# Designing an antibody Fv against an MmcQ-like protein

The target is an MmcQ-like protein from Pseudomonadota. Its site is mostly helical, mixing hydrophobic patches with charged side chains.

Target sequence: MNKHTVTEYLLKKPYTSVSQPFGEGVDVFKVKDKMFATFSLGSGKEKGTNGKMAGHYCINLKCEPNEALALRDIFDAVIPGYHMNKKLWNTVILDGSMPQGEIERMIDNSYLLVVSKMTKKDREIISIQL

Starting antibody Fv: VH: QVQLQQSGPRLVRPSQTLSLTCAISGDSITTTAVIWNWIRQSPSRGLEWLGYTLYTKRWYNDYAVSVKSRITVNPDTSRNQFTLQLNSVTPEDTALYYCARSTLLTSFAYWGQGTLVTVSS VL: QSALTQPASVSGSPGQSITISCTGTSSDVRFLPFLSWYQQHPDKAPKVLLYYGDKRASGVSSRFSGSKSGNTASLTISGLQAEDQADYHCSSKEGLFNWVFGGGTKLTVL

Structure prediction before any mutation:
């Protein structure tokens, strides 16, 4: 997956918006008012990442803690969330090693995890559009 | 190519432990991201996922809430197999037991032949 | 009981299309994207037909298709054949590795 296909996949989620509240270079995706993804190009200055993000687009995605740990063990391209709570977020490095279906699953999981913690009213409104 | 061969007793008395084995050929129990599962089927409850074992950099296990206090799924790397141990069985544990292989993206594509276990006096 | 509800039985004639539903609770929006469908003939293990809602497993006929609307997923079998007579199960994830099954649907081909 590339920048355009990932952005398209994120924006097609119901009630999703994109903005740059942290400035240029980081796209933040929210379902209603809740962040479920960030998307940026790795500069090579990311401390604590062993240079893995350099030159690659990277997605921060929310994940339940035990699942996050398991995914980091399974995929070298999945690391603790960069500039995010490392217990609740993963960084997915788009270095070509990840199957497209797994990237899509992780995006869906982050989106739905965020929706699952919303009010019953919001969950029902969103579920109609799923 | 991938094949799962089950073995174990077909009759177990109430309060005893049910133990079943699933032998793997055409794959390894330590293949990363491959999940080794136990599933059972009964007329009253249909198909019921029971639990799994998974190797990555370490072993992961989890179990269905309904049996979590009584179940263990154990890998045996030397024999390339995994076991189900269900303690304190009752007649309600009478079922056709399957082992099955899954991955993160795929569902259960490979199943053992099934073992009908009857729990009765 | 099961968090996924299926009709107990459906029937159809050769050549028709039939649909089997699988409905989750309205409060759990996470199950539909990860839904799978299985076919089970008597005395056989289940065989996966669809996973991730609508993706066909290898070797599965295009007569089998999946769809979803709201809280319900559907398996559609077009061009019904006698060998399609079987039990059909839906299943979904409750977490990364944990699964739940529907109660199953018996399809009779008349």
């Amino acid at each position: 997956m590339n920048k355009h296909t990932v952005t398209e996949y994120l924006l097609k989620k119901p009630y999703t918006s994109v903005s740059q509240p942290f400035g240029e270079g980081v796209d933040v995706f929210k379902v209603k008012d809740k962040m479920f993804a960030t998307f940026s190009l790795g500069s090579g200055k990311e401390k604590g990442t062993n240079g893995k993000m350099a030159g690659h687009y990277c997605i921060n995605l929310k994940c339940e803690p035990n699942e996050a740990l398991a995914l980091r063990d399974i995929f070298d391209a999945v690391i603790p969330g960069y500039h995010m709570n490392k217990k609740l977020w993963n960084t997915v490095i788009l270095d070509g090693s990840m199957p497209q279906g797994e990237i899509e699953r992780m995006i869906d999981n982050s989106y739905l995890l965020v929706v699952s913690k919303m009010t019953k009213k919001d969950r029902e409104i969103i579920s109609i559009q799923l | 190519q991938v094949q799962l061969q089950q073995s174990g007793p077909r009759l177990v008395r109430p309060s005893q432990t049910l133990s079943l084995t699933c032998a793997i050929s055409g794959d390894s129990i330590t293949t990363t991201a491959v999940i080794w599962n136990w599933i059972r089927q009964s007329p009253s409850r249909g198909l019921e996922w029971l639990g799994y074992t998974l190797y990555t950099k370490r072993w992961y296990n989890d179990y269905a809430v309904s049996v979590k206090s009584r179940i263990t799924v154990n890998p045996d790397t030397s024999r390339n197999q995994f076991t189900l141990q269900l303690n304190s069985v009752t007649p309600e544990d009478t079922a056709l037991y399957y082992c099955a292989r899954s991955t993160l993206l795929t569902s259960f594509a490979y199943w053992g032949q099934g073992t009908l276990v009857t729990v009765s006096s | 009981q099961s968090a996924l509800t299926q009709p107990a039985s459906v029937s159809g004639s050769p050549g028709q299309s039939i649909t089997i539903s699988c409905t989750g609770t309205s409060s759990d929006v996470r199950f539909l994207p990860f839904l799978s469908w299985y076919q089970q003939h008597p005395d056989k293990a289940p065989k996966v037909l669809l996973y991730y809602g609508d993706k066909r497993a290898s070797g599965v006929s295009s007569r089998f298709s999946g769809s979803k609307s709201g809280n319900t997923a559907s398996l559609t079998i077009s061009g019904l054949q006698a060998e399609d007579q079987a039990d059909y199960h839906c299943s979904s994830k409750e977490g990364l590795f944990n699964w739940v099954f529907g109660g199953g649907t018996k399809l009779t081909v008349l």

Every structure and outcome here is a computed estimate, and none has been measured. Binder residues carry H: for the heavy chain or L: for the light chain, while target residues have no prefix. Numbering runs sequentially along each chain. Each candidate is made from, and compared with, the best design so far, called the reference.

## 1. Position L:96

Does L to N at position L:96 favour or disfavour binding?

It is predicted to favour binding, and this candidate becomes the reference. In CDR-L3, leucine rests against E67 and L71 and hydrogen-bonds to E67 through its backbone. Asparagine keeps that bond, meets E64 and adds hydrogen bonds to the backbone of N66 and E67. A small amide probably suits the exposed backbone at this helix's start.

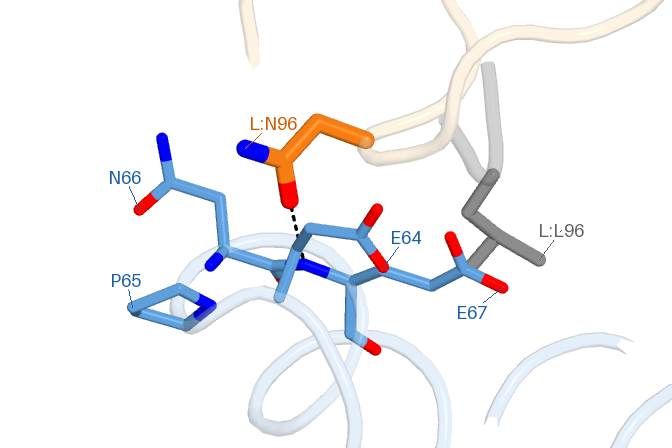
L to N at L:96 near E64, N66 and E67, with the old binder laid onto the new pose, the old side chain gray, the new orange and target residues blue. These views use one predicted model apiece and draw its polar contacts as dashes; some don't hold up in repeat predictions, and the text doesn't count them.

## 2. Positions H:105, L:29 and L:33

Is affinity likely to rise or fall with L to E at position H:105, V to I at L:29 and P to Y at L:33?

It is predicted to fall. Glutamate gives up leucine's contacts with G101 and R105, isoleucine loses V115, and tyrosine meets D108 instead of L112. The binder shifts, breaking the salt bridge from L:R30 to E64. This candidate alone cannot apportion the blame.

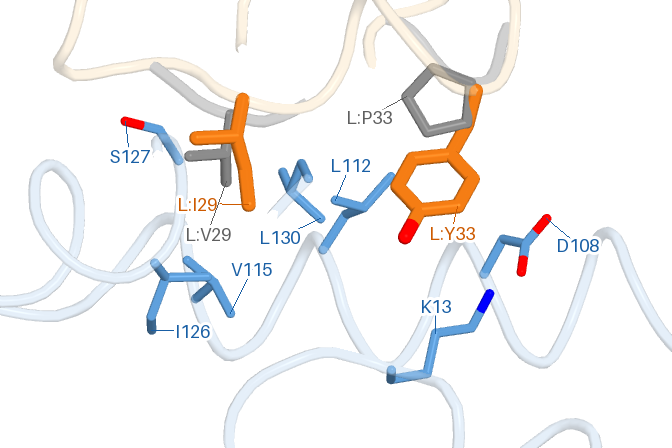
V to I at L:29 and P to Y at L:33, near D108, L112, V115 and L130.

## 3. Position L:29

Does V to I at position L:29 help or hurt on its own?

In the model, it hurts. This CDR-L1 valine lies against L112, V115, S127 and L130. Isoleucine loses L112, while H:L105 leaves G101 and L:F34 leaves D108. The extra bulk may disturb how the binder sits.

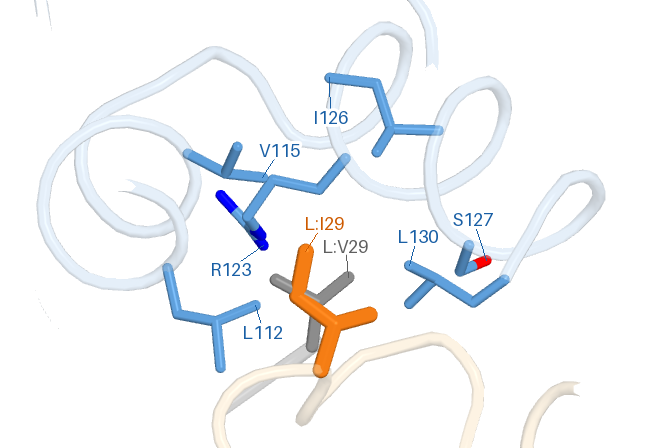
V to I at L:29, near L112, V115, S127 and L130.

## 4. Positions H:57, H:104 and H:105

How would the binder fare with K to P at position H:57, L to F at H:104 and L to W at H:105?

Likely far worse than the reference. Proline keeps the contact with D73. In CDR-H3, phenylalanine trades F75 for R105, and tryptophan leaves G101 and hydrogen-bonds to E102. Meanwhile L:N96 loses its hydrogen bonds to E67, suggesting that the larger rings fit at the light chain's expense.

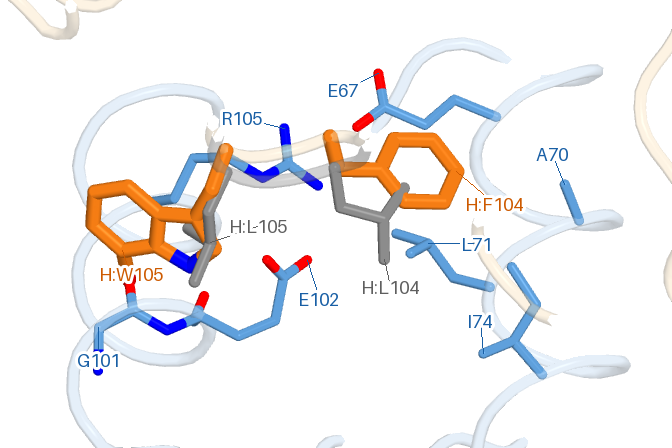
L to F at H:104 and L to W at H:105, near L71, I74, E102 and R105.

## 5. Position L:97

Does F to L at position L:97 tend to improve or spoil binding?

It is expected to spoil it. The CDR-L3 phenylalanine covers E67 and A70, whereas leucine reaches only E67, and L:F34 also loses D108. Hydrophobicity alone seems insufficient without the ring's reach.

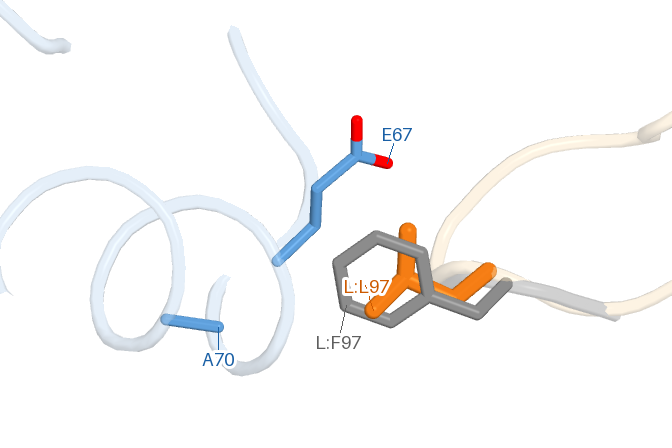
F to L at L:97, beside E67 and A70.

## 6. Position H:58

Should we expect R to K at position H:58 to boost binding?

No, expect little change, so arginine stays. Its salt bridge from CDR-H2 to D73 gives way to a glancing contact. New contacts from H:T32 to I74, H:L104 to E102 and L:K68 to L130 may compensate.

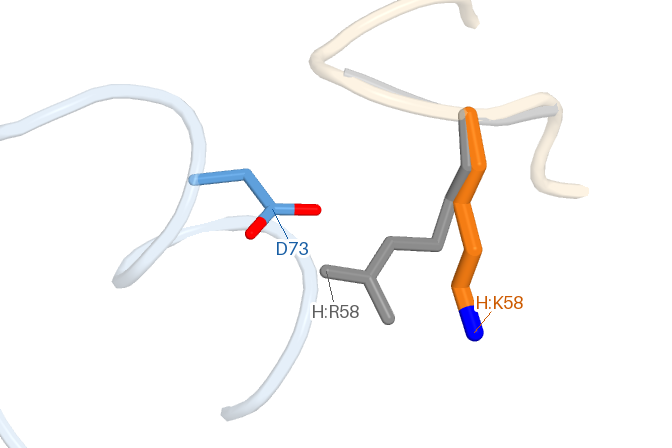
R to K at H:58, beside D73.

## 7. Positions H:33, L:29 and L:96

Do A to F at position H:33, V to N at L:29 and N to K at L:96 favour or disfavour binding?

They are predicted to disfavour it strongly. The candidate cannot be placed reliably, so there are no new contacts to interpret. Plausibly, phenylalanine crowds I74 where alanine fits, asparagine suits valine's hydrophobic patch poorly, and lysine cannot reproduce the amide's bonds to N66 and E67.

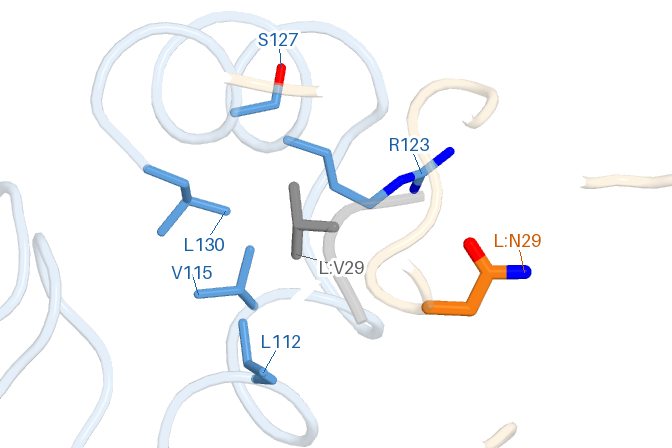
V to N at L:29, laid onto the earlier design's pose near L112, V115 and L130.

## 8. Positions L:30, L:52 and L:97

Is a candidate with R to L at position L:30, Y to K at L:52 and F to K at L:97 likely to gain or lose affinity?

A large loss is predicted. In the reference, arginine pairs with E64, tyrosine lies against R105 and bonds to D108, and phenylalanine covers E67 and A70. None of the replacements holds a consistent contact. The binder moves, and H:L104 leaves L71, I74 and F75.

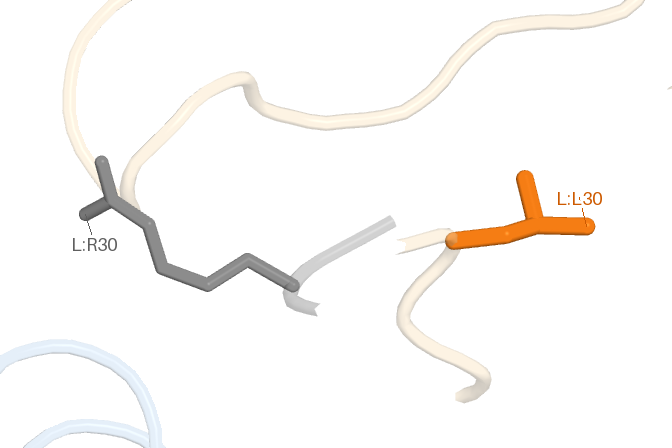
R to L at L:30, with the old binder laid onto the new pose and no target residue near enough to draw.

## 9. Positions H:56, L:27 and L:93

Do T to N at position H:56, S to D at L:27 and K to D at L:93 help or hurt?

They hurt badly in the prediction. The charges look attractive: L:D27 swaps a backbone hydrogen bond to R123 for a salt bridge, and L:D93 removes a positive charge near R105. However, H:N56 lacks threonine's hydrogen bond to D73, H:A33 loses I74 and L:R30 loses L112. These losses may outweigh the gains.

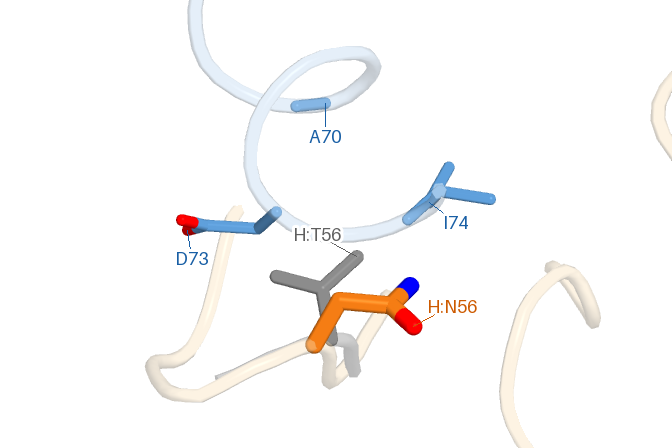
T to N at H:56, near A70, D73 and I74.

## 10. Positions H:56, H:60 and H:104

Were the binder to carry T to M at position H:56, Y to L at H:60 and L to Y at H:104, how would it fare?

Likely far worse than the reference. No trustworthy pose emerges, leaving only the old contacts as clues. Methionine and leucine lack the hydroxyls with which H:T56 and H:Y60 can bond to D73, and tyrosine may be too large for leucine's place against L71, I74 and F75.

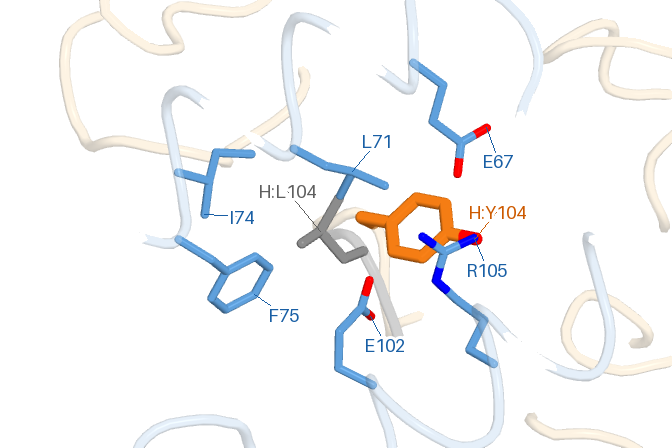
L to Y at H:104, laid onto the earlier design's pose near L71, I74 and F75.

## 11. Positions H:32, L:33 and L:93

Do T to R at position H:32, P to Y at L:33 and K to D at L:93 tend to improve or spoil binding?

They are predicted to improve it, and all three join L:N96 in the new reference. Where threonine only grazes I74, the CDR-H1 arginine lies against it and bonds to its backbone. Tyrosine keeps proline's contact with L112 and adds D108 and L130, although L:V29 loses L112, S127 and L130. Aspartate exchanges a like-charge neighbour, R105, for another, E67.

The broader contacts of arginine and tyrosine may explain the gain, but no mutation is isolated. Both light-chain mutations also occur in losing candidates, so context matters.

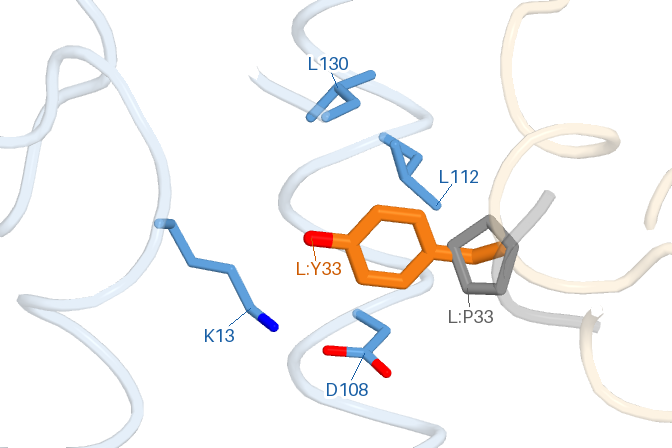
P to Y at L:33, near K13, D108, L112 and L130.

## 12. Position L:30

Should we expect R to T at position L:30 to boost binding?

No, expect a steep decline. This CDR-L1 arginine forms a salt bridge with E64, hydrogen-bonds to N109 and lies along L112. Threonine merely brushes L112, apparently lacking the length and charge to do the same work.

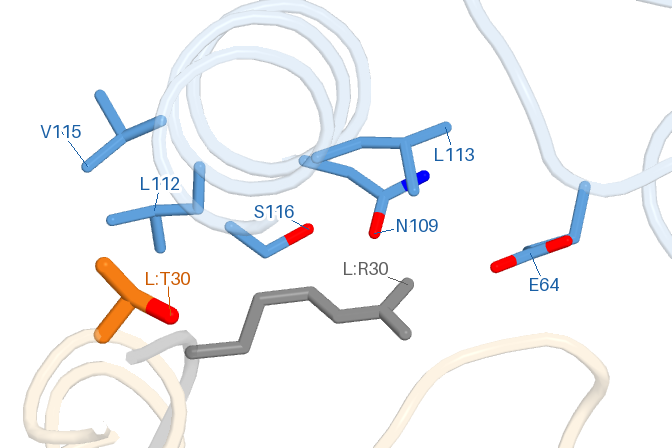
R to T at L:30, near E64, N109 and L112.

## 13. Position L:97

Does F to H at position L:97 favour or disfavour binding?

It strongly disfavours modelled binding. Histidine loses A70 and only skims E67 and R105. Elsewhere, L:N96 loses N66 and H:L104 loses L71. Together with the leucine result, this suggests a need for a ring that is both large and nonpolar.

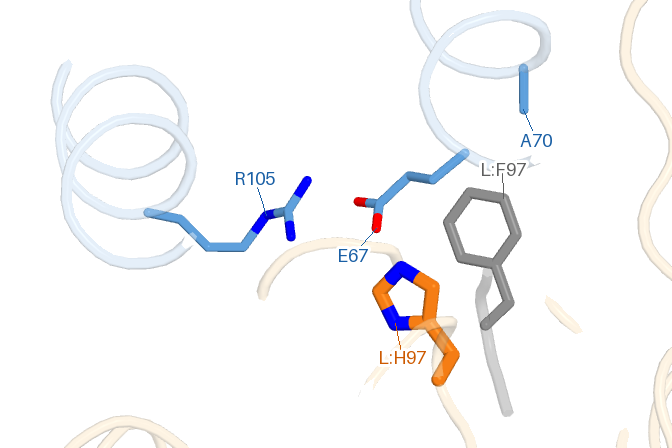
F to H at L:97, near E67, A70 and R105.

## 14. Position L:28

Is D to L at position L:28 likely to raise or lower affinity?

Probably neither: predicted affinity holds, and the reference stays. The CDR-L1 aspartate's hydrogen bond to S116 disappears, and leucine finds no lasting partner. New hydrogen bonds from L:S26 to R123 may offset the loss.

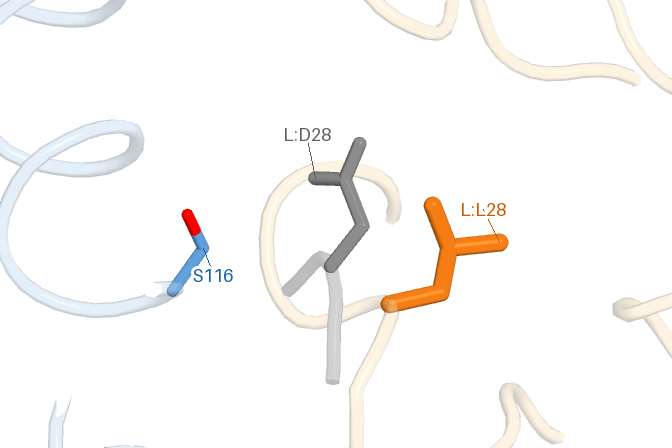
D to L at L:28, beside S116.

## 15. Positions L:27, L:33 and L:93

Do S to N at position L:27, Y to F at L:33 and D to Q at L:93 help or hurt?

Neither, by the prediction, and none is kept. Asparagine stays against R123 but loses the backbone bond to S116. Phenylalanine retains D108, L112 and L130, suggesting that the ring matters more than the hydroxyl. Glutamine removes the like charge near E67, with no net benefit in this combination.

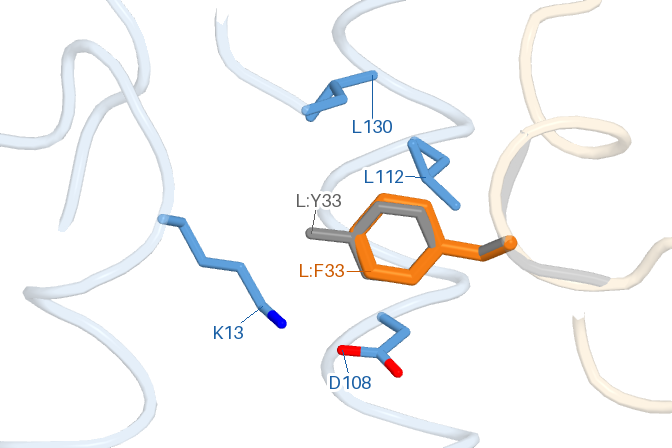
Y to F at L:33, near K13, D108, L112 and L130.

## 16. Position L:30

How would the binder fare with R to K at position L:30?

Likely on par with the reference, which keeps its arginine. Lysine reproduces the salt bridge to E64, the hydrogen bond to N109 and the contact with L112. Either long, positive side chain appears to serve.

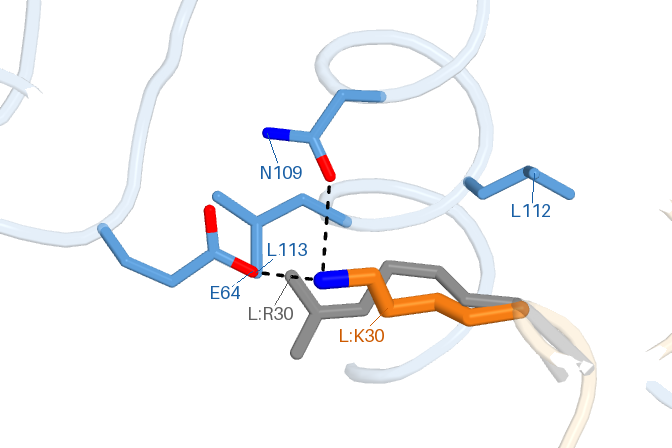
R to K at L:30, near E64, N109 and L112.

## 17. Positions L:30, L:33 and L:34

Do R to A at position L:30, Y to I at L:33 and F to V at L:34 tend to improve or spoil binding?

They are expected to spoil it. Alanine and isoleucine keep only L112. Valine just grazes N109, where phenylalanine spans R105, D108, N109 and L112. Smaller side chains seem to leave this helix poorly covered, though the contacts do not explain why the decline is milder than with threonine alone at L:30.

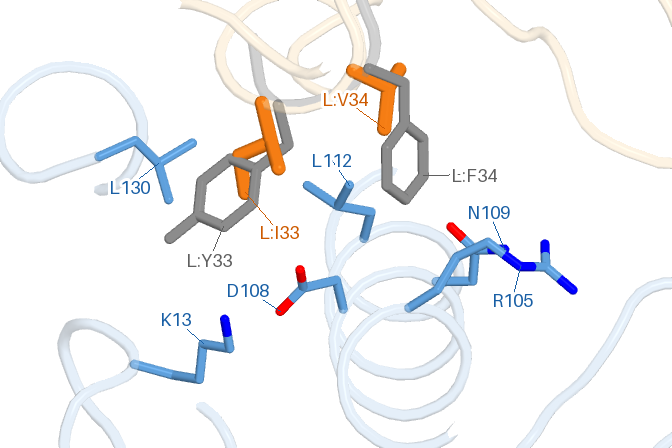
Y to I at L:33 and F to V at L:34, near R105, D108, N109 and L112.

## The resulting design

Candidate 11 is the best overall and is predicted to bind far better than the start. It carries T to R at position H:32, P to Y at L:33, K to D at L:93 and L to N at L:96.

Final sequence: VH: QVQLQQSGPRLVRPSQTLSLTCAISGDSITTRAVIWNWIRQSPSRGLEWLGYTLYTKRWYNDYAVSVKSRITVNPDTSRNQFTLQLNSVTPEDTALYYCARSTLLTSFAYWGQGTLVTVSS VL: QSALTQPASVSGSPGQSITISCTGTSSDVRFLYFLSWYQQHPDKAPKVLLYYGDKRASGVSSRFSGSKSGNTASLTISGLQAEDQADYHCSSDEGNFNWVFGGGTKLTVL

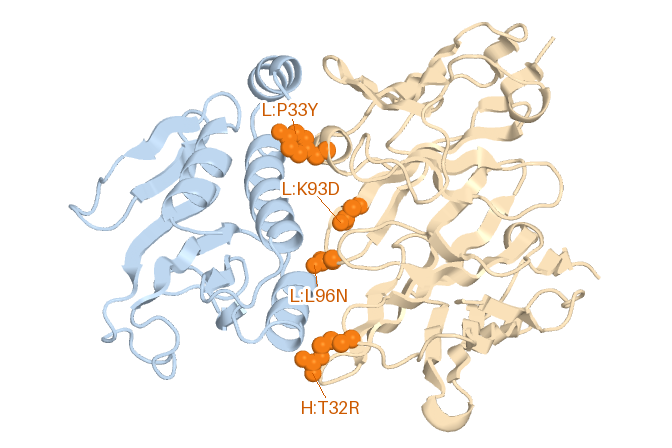
The final complex, with the target pale blue, the binder pale orange and side chains that differ from the start as orange spheres.

## What this target wants from a binder

The clearest preferences come from single mutations. The predictions favour asparagine at L:96 for the backbone of N66 and E67, phenylalanine at L:97 over E67 and A70, and arginine or lysine at L:30 to reach E64 and N109.

Evidence from combined mutations is less certain. It favours aromatic rings at L:33, L:34 and L:52 along the helix from R105 to L112, hydroxyl groups at H:56 and H:60 for D73, and arginine at H:32 beside I74. Leucine appears to suit both H:104, against L71, I74 and F75, and H:105, against G101 and R105.

There is some predicted freedom for lysine at H:58 and leucine at L:28, and no clear charge preference at L:93. The predictions argue against short side chains at L:30, smaller or more polar ones at L:97, isoleucine at L:29 and, more tentatively, bulky rings at H:104 and H:105. They give little reason to add a salt bridge or hydrogen bond at the cost of the existing bonds to E67 and D73.